A lone histidine sits in a loop of the Streptomyces glyoxalase site targeted here, which also takes in strand residues, a glycine- and proline-containing loop, and a helix bearing leucines and charged side chains. The binder was a nanobody (VHH).

Target sequence: MTILKTYARLWTEDLDRALPLLEQLTGAQVDLRLTFHAVELAALGDFLVIAGPADERAKYAHASATVVVDDLDDLRTTLTAAGATVTTPTTAGPTGRFLYARHLDGAEIEYVEWTPELRRRLLGR

Starting nanobody: QVQLVESGGGLVQVGGSLRLSCVVSGSSLSIFFIGWYRQAPGKRREMVADIYNSGFTDYAGSVKGRFTISRDNAKKTSYLQMNNVKPEDTGVYYCRLDFAKRYWGQGTQVTVSS

Computed backbone of the complex, before any changes:
Amino acid sequence: MTILKTYARLWTEDLDRALPLLEQLTGAQVDLRLTFHAVELAALGDFLVIAGPADERAKYAHASATVVVDDLDDLRTTLTAAGATVTTPTTAGPTGRFLYARHLDGAEIEYVEWTPELRRRLLGR
Amino acid sequence: QVQLVESGGGLVQVGGSLRLSCVVSGSSLSIFFIGWYRQAPGKRREMVADIYNSGFTDYAGSVKGRFTISRDNAKKTSYLQMNNVKPEDTGVYYCRLDFAKRYWGQGTQVTVSS
């Protein structure tokens, strides 16, 4: 399996208030934006901005990153062989499939496998 | 340029059914995350249903089990099937498309009468 993209997560009350500085710092534009449950998500450069009411965005604060891979099942096998704990099993989500895993050192990461269409659109492959 | 046109609104009796359509021009529908939102008089616009590129769907609690969102990529159309409608379903219904940018339709009025 290959890591295709790594996002640092950011949490904010209001997406439109947070985006202008990030656009300036990265020199990038938002290339993926969606609403999921009670939060909005925006991908910009290497950031994933999670916006919404404090109690709603707090549900996502346990994980520091979102990592996109080409093969989520192979990733899970590698992680569990290395002693990581799958804290959310492979689940259907808005961009494809995802899981959460806590590494032995305590870091928790969302791992995502995008649909082929979305991967092609965002990465050209 | 991306444009959205909602249709299918109108008067419907309590307990009845209505199907809304959102036709997209200026882009392929298949890359978008699609939502239906509604606004009742004096209320804020609220989410009704979302359908994602992956096929995943999400619904507001107030419509779950009664409404169904779907998409037909070949026809560049999203549908909202509204069954067993209630007076509180009255409002203007908007189609929204998300990807890199957010696009809104102009809305279609739904009125539920006793």

All structures and binding outcomes below were computed, and none was measured. Residues are numbered sequentially along each chain, not by an antibody scheme. Every mutation was made in the nanobody, and each design was built on and compared with the current lead, initially the starting sequence.

## Design 1: Ser30Thr and Asp58Arg

Ser30 in CDR1 had hydrogen-bonded to target Glu117, and Asp58 in CDR2 to target His37. The double mutant came out far behind in the prediction. It could not be placed reliably on the target, so its contacts were unknown. Reversing the charge beside His37 was the more drastic change, but the two mutations were not separated.

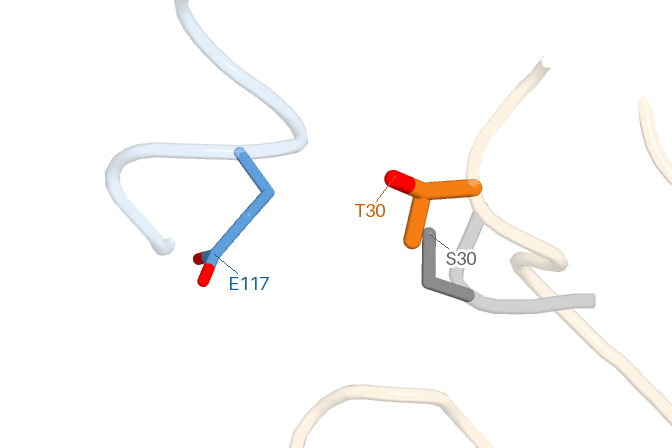
Ser30Thr beside target Glu117, with the old side chain in gray, the new one in orange and the target in blue. These views use one predicted model apiece and draw its polar contacts as dashes; the discussion ignores those that don't recur across predictions.

## Design 2: Phe99Tyr

Phe99 in CDR3 had rested against target Leu32, Leu118, Arg121 and Leu122, pairing its backbone with that of target Arg33. Tyrosine was expected to reduce affinity. No dependable binding geometry emerged, though a hydroxyl would plausibly be costly to bury among leucines.

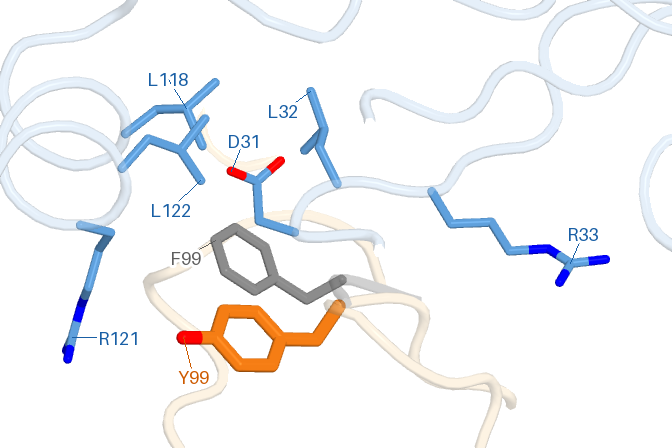
Phe99Tyr with target Leu32, Arg33, Leu118, Arg121 and Leu122.

## Design 3: Asn53Gly

Asn53 in CDR2 had only grazed target Pro94, Thr115 and Leu118. The glycine variant came out ahead in the prediction and became the current lead. Gly53 kept just a marginal contact with Pro94, so no new interaction explained the gain. Glycine may have relaxed the CDR2 turn or removed a poorly satisfied amide.

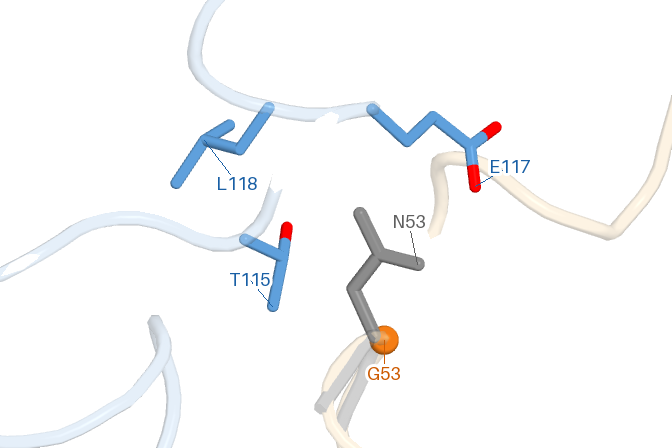
Asn53Gly near target Thr115, Glu117 and Leu118.

## Design 4: Tyr52Ala and Phe56Tyr

In CDR2, Tyr52 had touched target Pro94 and hydrogen-bonded to the backbone of target Thr35, while Phe56 lay against target Phe36, Ala92 and Gly93. Together the mutations were expected to enhance affinity greatly, and both were carried forward.

Ala52 gave up the hydrogen bond but still met Pro94, which now also contacted binder Tyr56 and Phe33. Removing a bulky ring may have let these aromatics close around the proline, although neither mutation was tested alone.

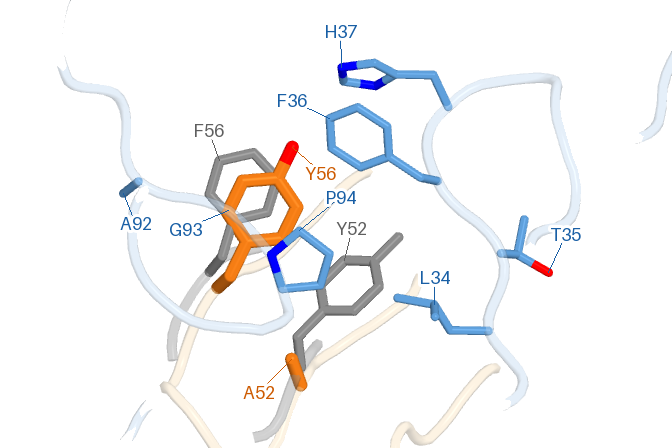
Tyr52Ala and Phe56Tyr with target Thr35, Phe36, Ala92, Gly93 and Pro94.

## Design 5: Ser30Leu, Asp58Ile and Arg102Ser

Ser30 and Asp58 had hydrogen-bonded to target Glu117 and His37, respectively. Arg102 in CDR3 had formed a salt bridge with target Glu40 while lying against the like-charged target Arg33. This design was expected to be a much weaker binder.

Leu30 found no lasting partner, Ile58 leaned on target Phe36 and His37, and Ser102 scarcely reached Arg33. Binder Arg96 left target Thr35 to pair with Glu40 near Arg33, and binder Tyr37 bonded to Thr35 instead. This rearrangement apparently could not repay the lost polar interactions.

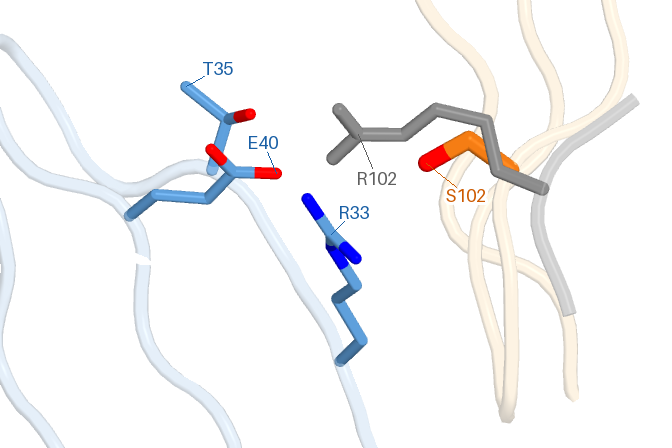
Arg102Ser with target Arg33, Thr35 and Glu40.

## Design 6: Ala52Tyr and Phe99Asp

Ala52 had touched target Pro94, and Phe99 had occupied the target's leucine patch. The variant fell far behind in the prediction.

Tyr52 regained its bond to the target Thr35 backbone. Asp99 formed a salt bridge with target Arg121 but lost the leucine contacts and backbone pairing. Binder Phe33 lost target Leu32 and Leu34, although binder Phe32 picked up the former. An ion pair probably made a poor substitute for buried aromatic surface, and renewed bulk at position 52 may have added to the cost.

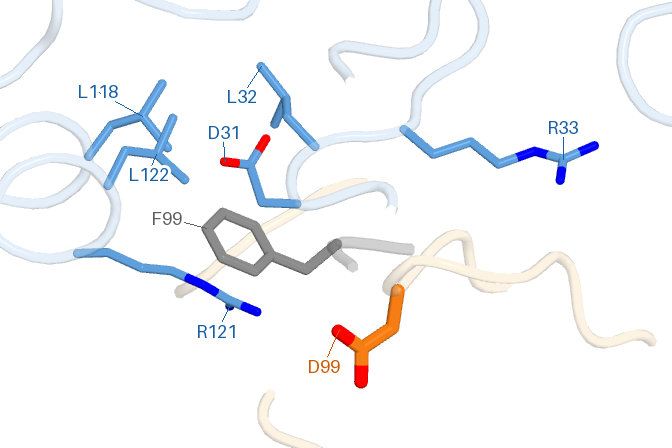
Phe99Asp among target Leu32, Leu118, Arg121 and Leu122.

## Design 7: Phe32Ala, Ile34Val and Asp58Glu

Phe32 and Ile34 in CDR1 had made no consistent target contact, whereas Asp58 bonded to target His37. Predicted affinity was essentially unchanged, and the current lead was retained.

Ala32 and Val34 stayed off the target. The longer Glu58 lay against His37 and bonded to both its side chain and backbone, and binder Arg102 gained a bond to target Thr35. These additions either mattered little or were offset by the CDR1 changes.

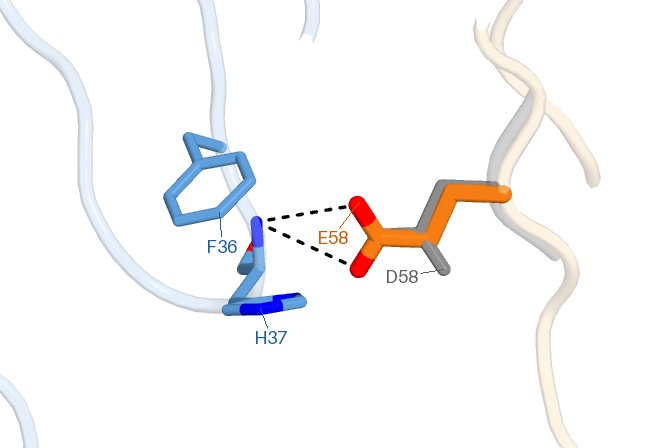
Asp58Glu beside target Phe36 and His37.

## Design 8: Leu29Phe

Leu29 in CDR1 had no regular partner on the target. The mutant came out about level in the prediction and was not adopted. Phe29 likewise made no lasting contact, which probably explained the indifference.

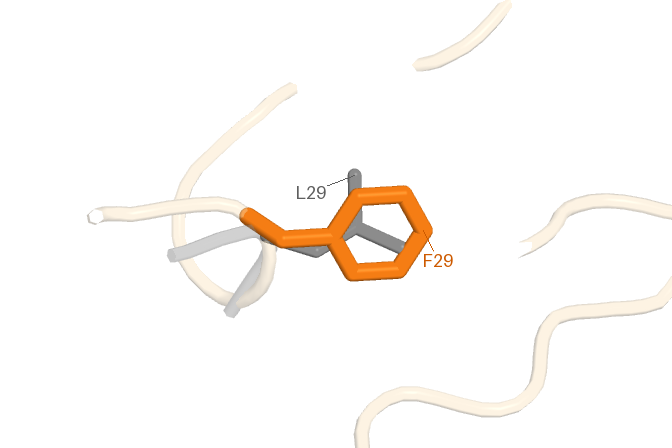
Leu29Phe, with no target residue near enough to be drawn.

## Design 9: Ile31Leu

Ile31 in CDR1 had lain against target Glu117 and Arg121. Leucine was expected to leave affinity about the same, so isoleucine stayed. Leu31 touched the same helix residues, suggesting that this surface accepted either branching of an aliphatic side chain.

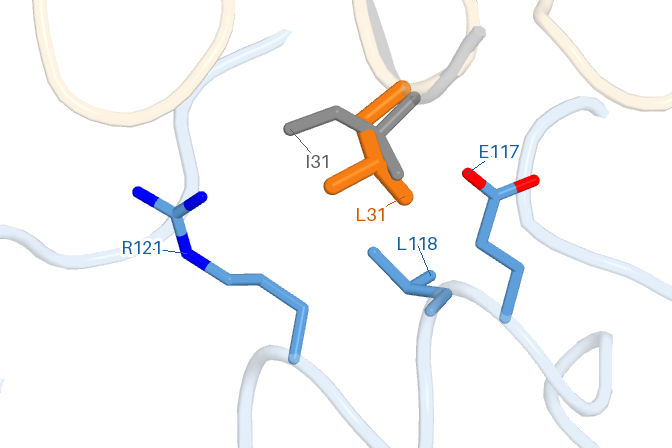
Ile31Leu against target Glu117, Leu118 and Arg121.

## Design 10: Ile34Val, Thr57Ile and Asp58Glu

Of the replaced residues, only Asp58 had steadily engaged the target, at His37. The combination was expected to be a stronger binder and became the current lead.

Glu58 again rested on His37 and bonded to its side chain and backbone, while Val34 and Ile57 made no persistent contact. Design 7 had shared Val34 and Glu58 without benefit, so glutamate alone could not be credited. Ile57 may have stabilized the local backbone, or Phe32Ala may have masked a gain earlier.

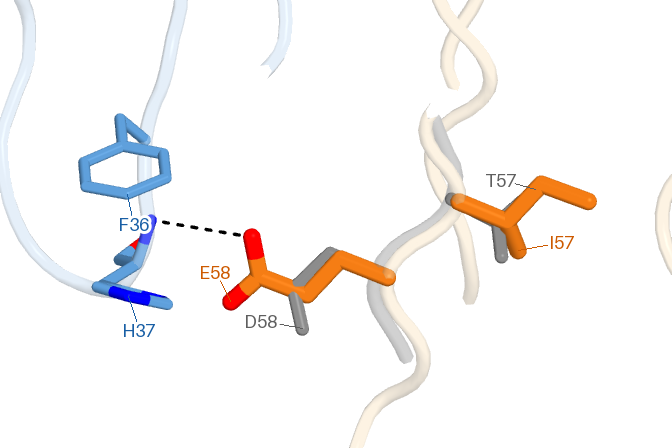
Asp58Glu and Thr57Ile with target Phe36 and His37.

## Design 11: Phe99Trp

Phe99 had bridged target Leu32 on the strand and Leu118, Arg121 and Leu122 on the helix. Tryptophan was expected to reduce affinity sharply. It preserved the backbone pairing and most of the packing but lost Leu122, and binder Ile31 lost target Glu117 and Leu118. The larger ring probably fitted poorly and disturbed the neighboring contacts along the helix.

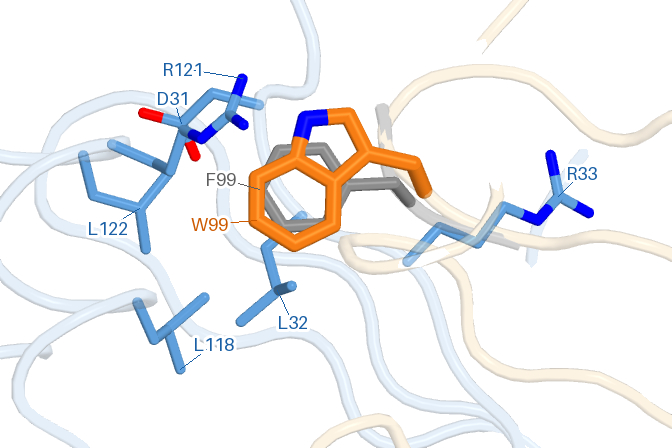
Phe99Trp with target Leu32, Arg33, Leu118, Arg121 and Leu122.

## Design 12: Ala52Asn, Arg96Leu and Phe99Arg

Ala52 had contacted target Pro94, Arg96 in CDR3 had hydrogen-bonded to target Thr35, and Phe99 had covered the leucine patch. The prediction put this design far behind, with no trustworthy arrangement of the complex. A positive charge among leucines and beside target Arg121 was a plausible liability, but the other mutations could also have contributed.

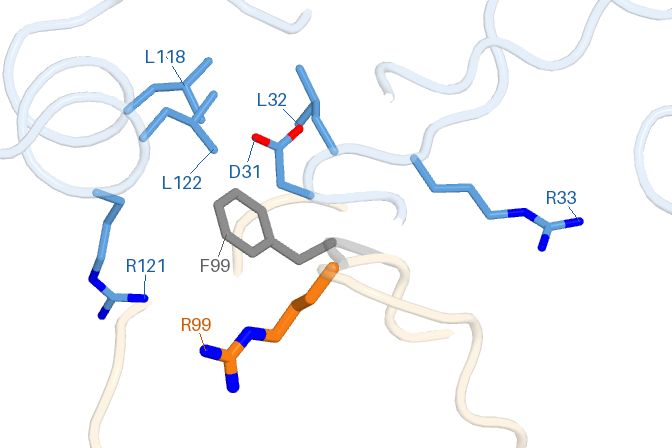
Phe99Arg, overlaid on the earlier design's pose, with target Leu32, Leu118, Arg121 and Leu122.

## Design 13: Ile31Leu, Glu58Asp and Asp98Glu

Ile31 had touched target Glu117, Leu118 and Arg121, Glu58 had held target His37, and Asp98 in CDR3 had rested on target Arg33 and Leu34. These conservative mutations were expected to give a weaker binder.

Leu31 kept the helix contacts, but Asp58 hardly reached His37, and binder Phe33 lost target Thr95. Glu98 gained a salt bridge to Arg33 and hydrogen bonds to target Thr35, while approaching target Glu40. Repulsion there and the looser hold on His37 may have outweighed the new bonds.

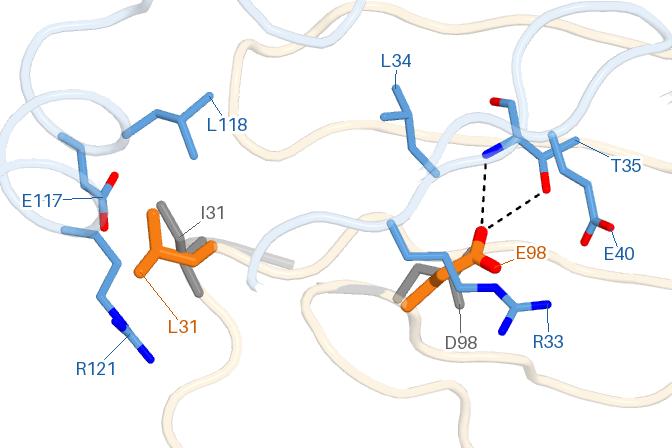
Asp98Glu and Ile31Leu with target Arg33, Thr35, Glu40, Glu117 and Arg121.

## Design 14: Ser54Asn, Tyr56Trp and Arg96His

Ser54 in CDR2 had bonded to the backbone of target Gly93 and Pro94. Tyr56 had covered that loop and target Phe36, and Arg96 had bonded to target Thr35. The variant came out behind in the prediction.

Asn54 kept the Gly93 bond and touched target Thr115, while Trp56 retained the packing and added a bond to the target Ala92 backbone. His96 disengaged, leaving Thr35 to binder Tyr37. The bonds lost at positions 54 and 96 were possible causes, and the effect of tryptophan itself remained unresolved.

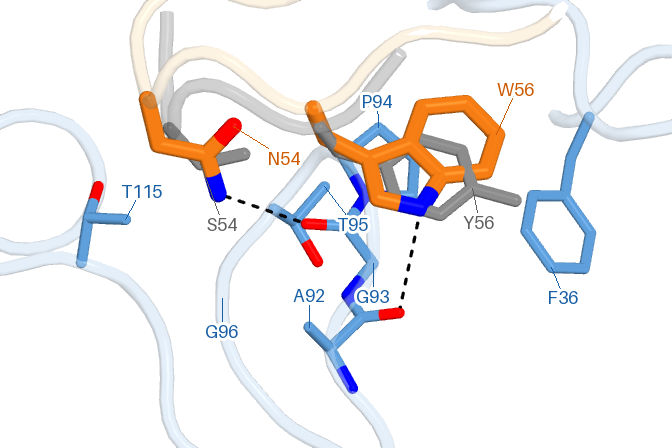
Tyr56Trp and Ser54Asn with target Phe36, Ala92, Gly93, Pro94 and Thr115.

## Design 15: Ala100Lys

Ala100 in CDR3 had sat against target Asp31. With lysine, expected binding was much the same, and the mutation was not kept. Lys100 touched Asp31 without forming a salt bridge, perhaps because its charged tip remained in solvent.

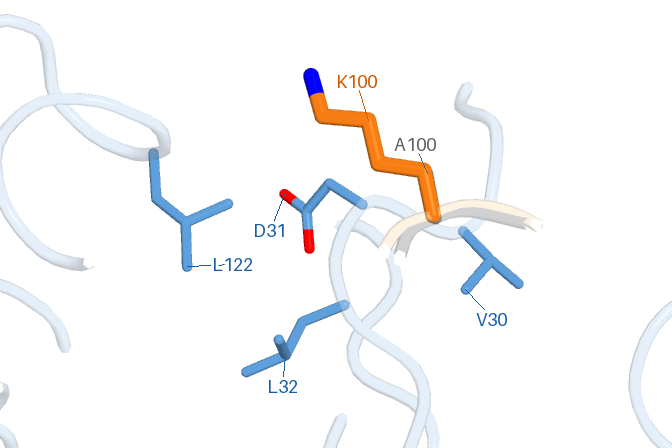
Ala100Lys near target Val30, Asp31, Leu32 and Leu122.

## Design 16: Glu58Asn and Asp98Glu

Glu58 had bonded to target His37, and Asp98 had lain along target Arg33 and Leu34. The pair of mutations was expected to reduce affinity.

Asn58 only brushed His37, and Glu98 again bonded to target Arg33 and Thr35 close to Glu40. As in design 13, a shorter residue 58 accompanied a longer residue 98, so lost reach could not be distinguished from charge repulsion as the cause.

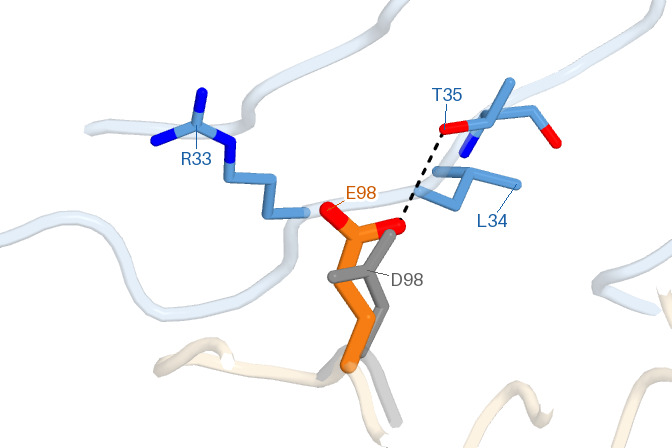
Asp98Glu alongside target Arg33, Leu34 and Thr35.

## Design 17: Ser30Asn, Phe33Glu and Arg96Ser

Phe33 in CDR1 had spanned target Leu32, Leu34, Pro94 and Thr95, while Ser30 and Arg96 bonded to target Glu117 and Thr35, respectively. A much weaker binder was predicted.

Glu33 kept Leu34 but otherwise shifted to Thr35, bonding to its backbone. Asn30 made only glancing contact with Glu117, and Ser96 ceded Thr35 to binder Tyr37. Binder Ile31, Asp98 and Phe99 lost target Leu118, Leu34 and Leu122, respectively. Placing a carboxylate on a largely nonpolar surface may have loosened the whole interface, compounded by the lost hydrogen bonds.

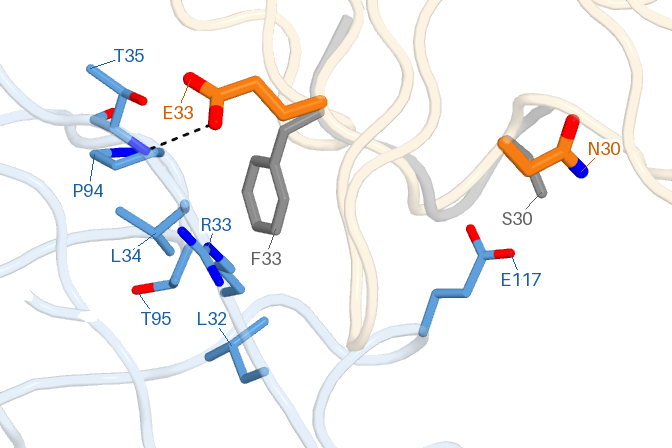
Phe33Glu and Ser30Asn with target Leu32, Leu34, Thr35, Pro94, Thr95 and Glu117.

## Design 18: Ser28Pro and Phe99Tyr

Ser28 in CDR1 had lightly touched target Arg121, next to the leucines covered by binder Phe99. This design came out far behind in the prediction.

Pro28 had no stable contact. Tyr99 retained the backbone pairing and its contact with Arg121 but left the leucines, and binder Ile31 lost target Leu118. In line with design 2, the hydroxyl appeared unsuited to this patch, although proline may also have strained CDR1.

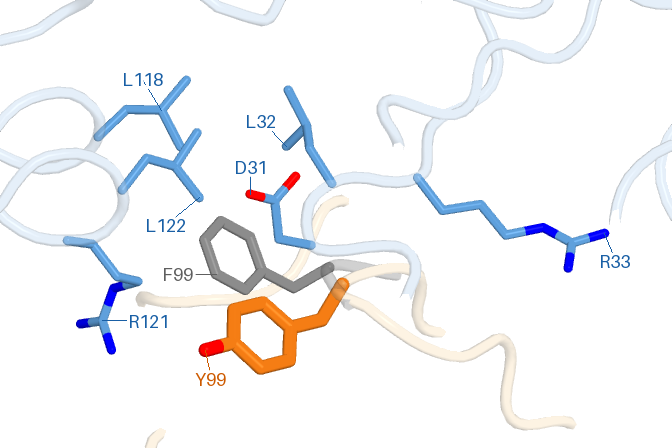
Phe99Tyr among target Leu32, Arg33, Leu118, Arg121 and Leu122.

## The resulting nanobody and the target's preferences

Design 10 was the best overall and came out far ahead of the starting nanobody in the prediction, with a confidently modelled interface. It carried Ile34Val, Tyr52Ala, Asn53Gly, Phe56Tyr, Thr57Ile and Asp58Glu.

Final nanobody: QVQLVESGGGLVQVGGSLRLSCVVSGSSLSIFFVGWYRQAPGKRREMVADIAGSGYIEYAGSVKGRFTISRDNAKKTSYLQMNNVKPEDTGVYYCRLDFAKRYWGQGTQVTVSS

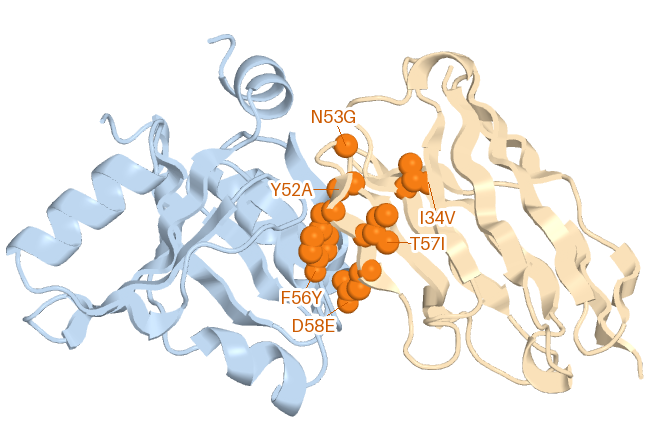
The final complex, with the target in pale blue, the binder in pale orange and side chains that differ from the start as orange spheres.

The predictions favored a nonpolar center, with binder Phe99 on the target's leucine patch, Phe33 between the strand and the proline loop, and isoleucine or leucine at position 31 against the helix. Around target Pro94, they favored small residues at binder positions 52 and 53, together with Ser54 for backbone hydrogen bonds and an aromatic ring such as Tyr56.

The preferred polar contacts joined binder Ser30 to target Glu117, Arg96 to Thr35, Arg102 to Glu40, and the long side chain of Glu58 to His37, although these positions were changed only in combinations. Binder positions 29 and 100 tolerated the substitutions tried without predicted gain.

The predictions argued most clearly against a hydroxylated or larger ring at binder position 99. They also disfavored combinations that put a charge at 33 or 99, stripped away the surrounding polar contacts, or shortened residue 58 while lengthening Asp98, even when new hydrogen bonds or salt bridges formed in return.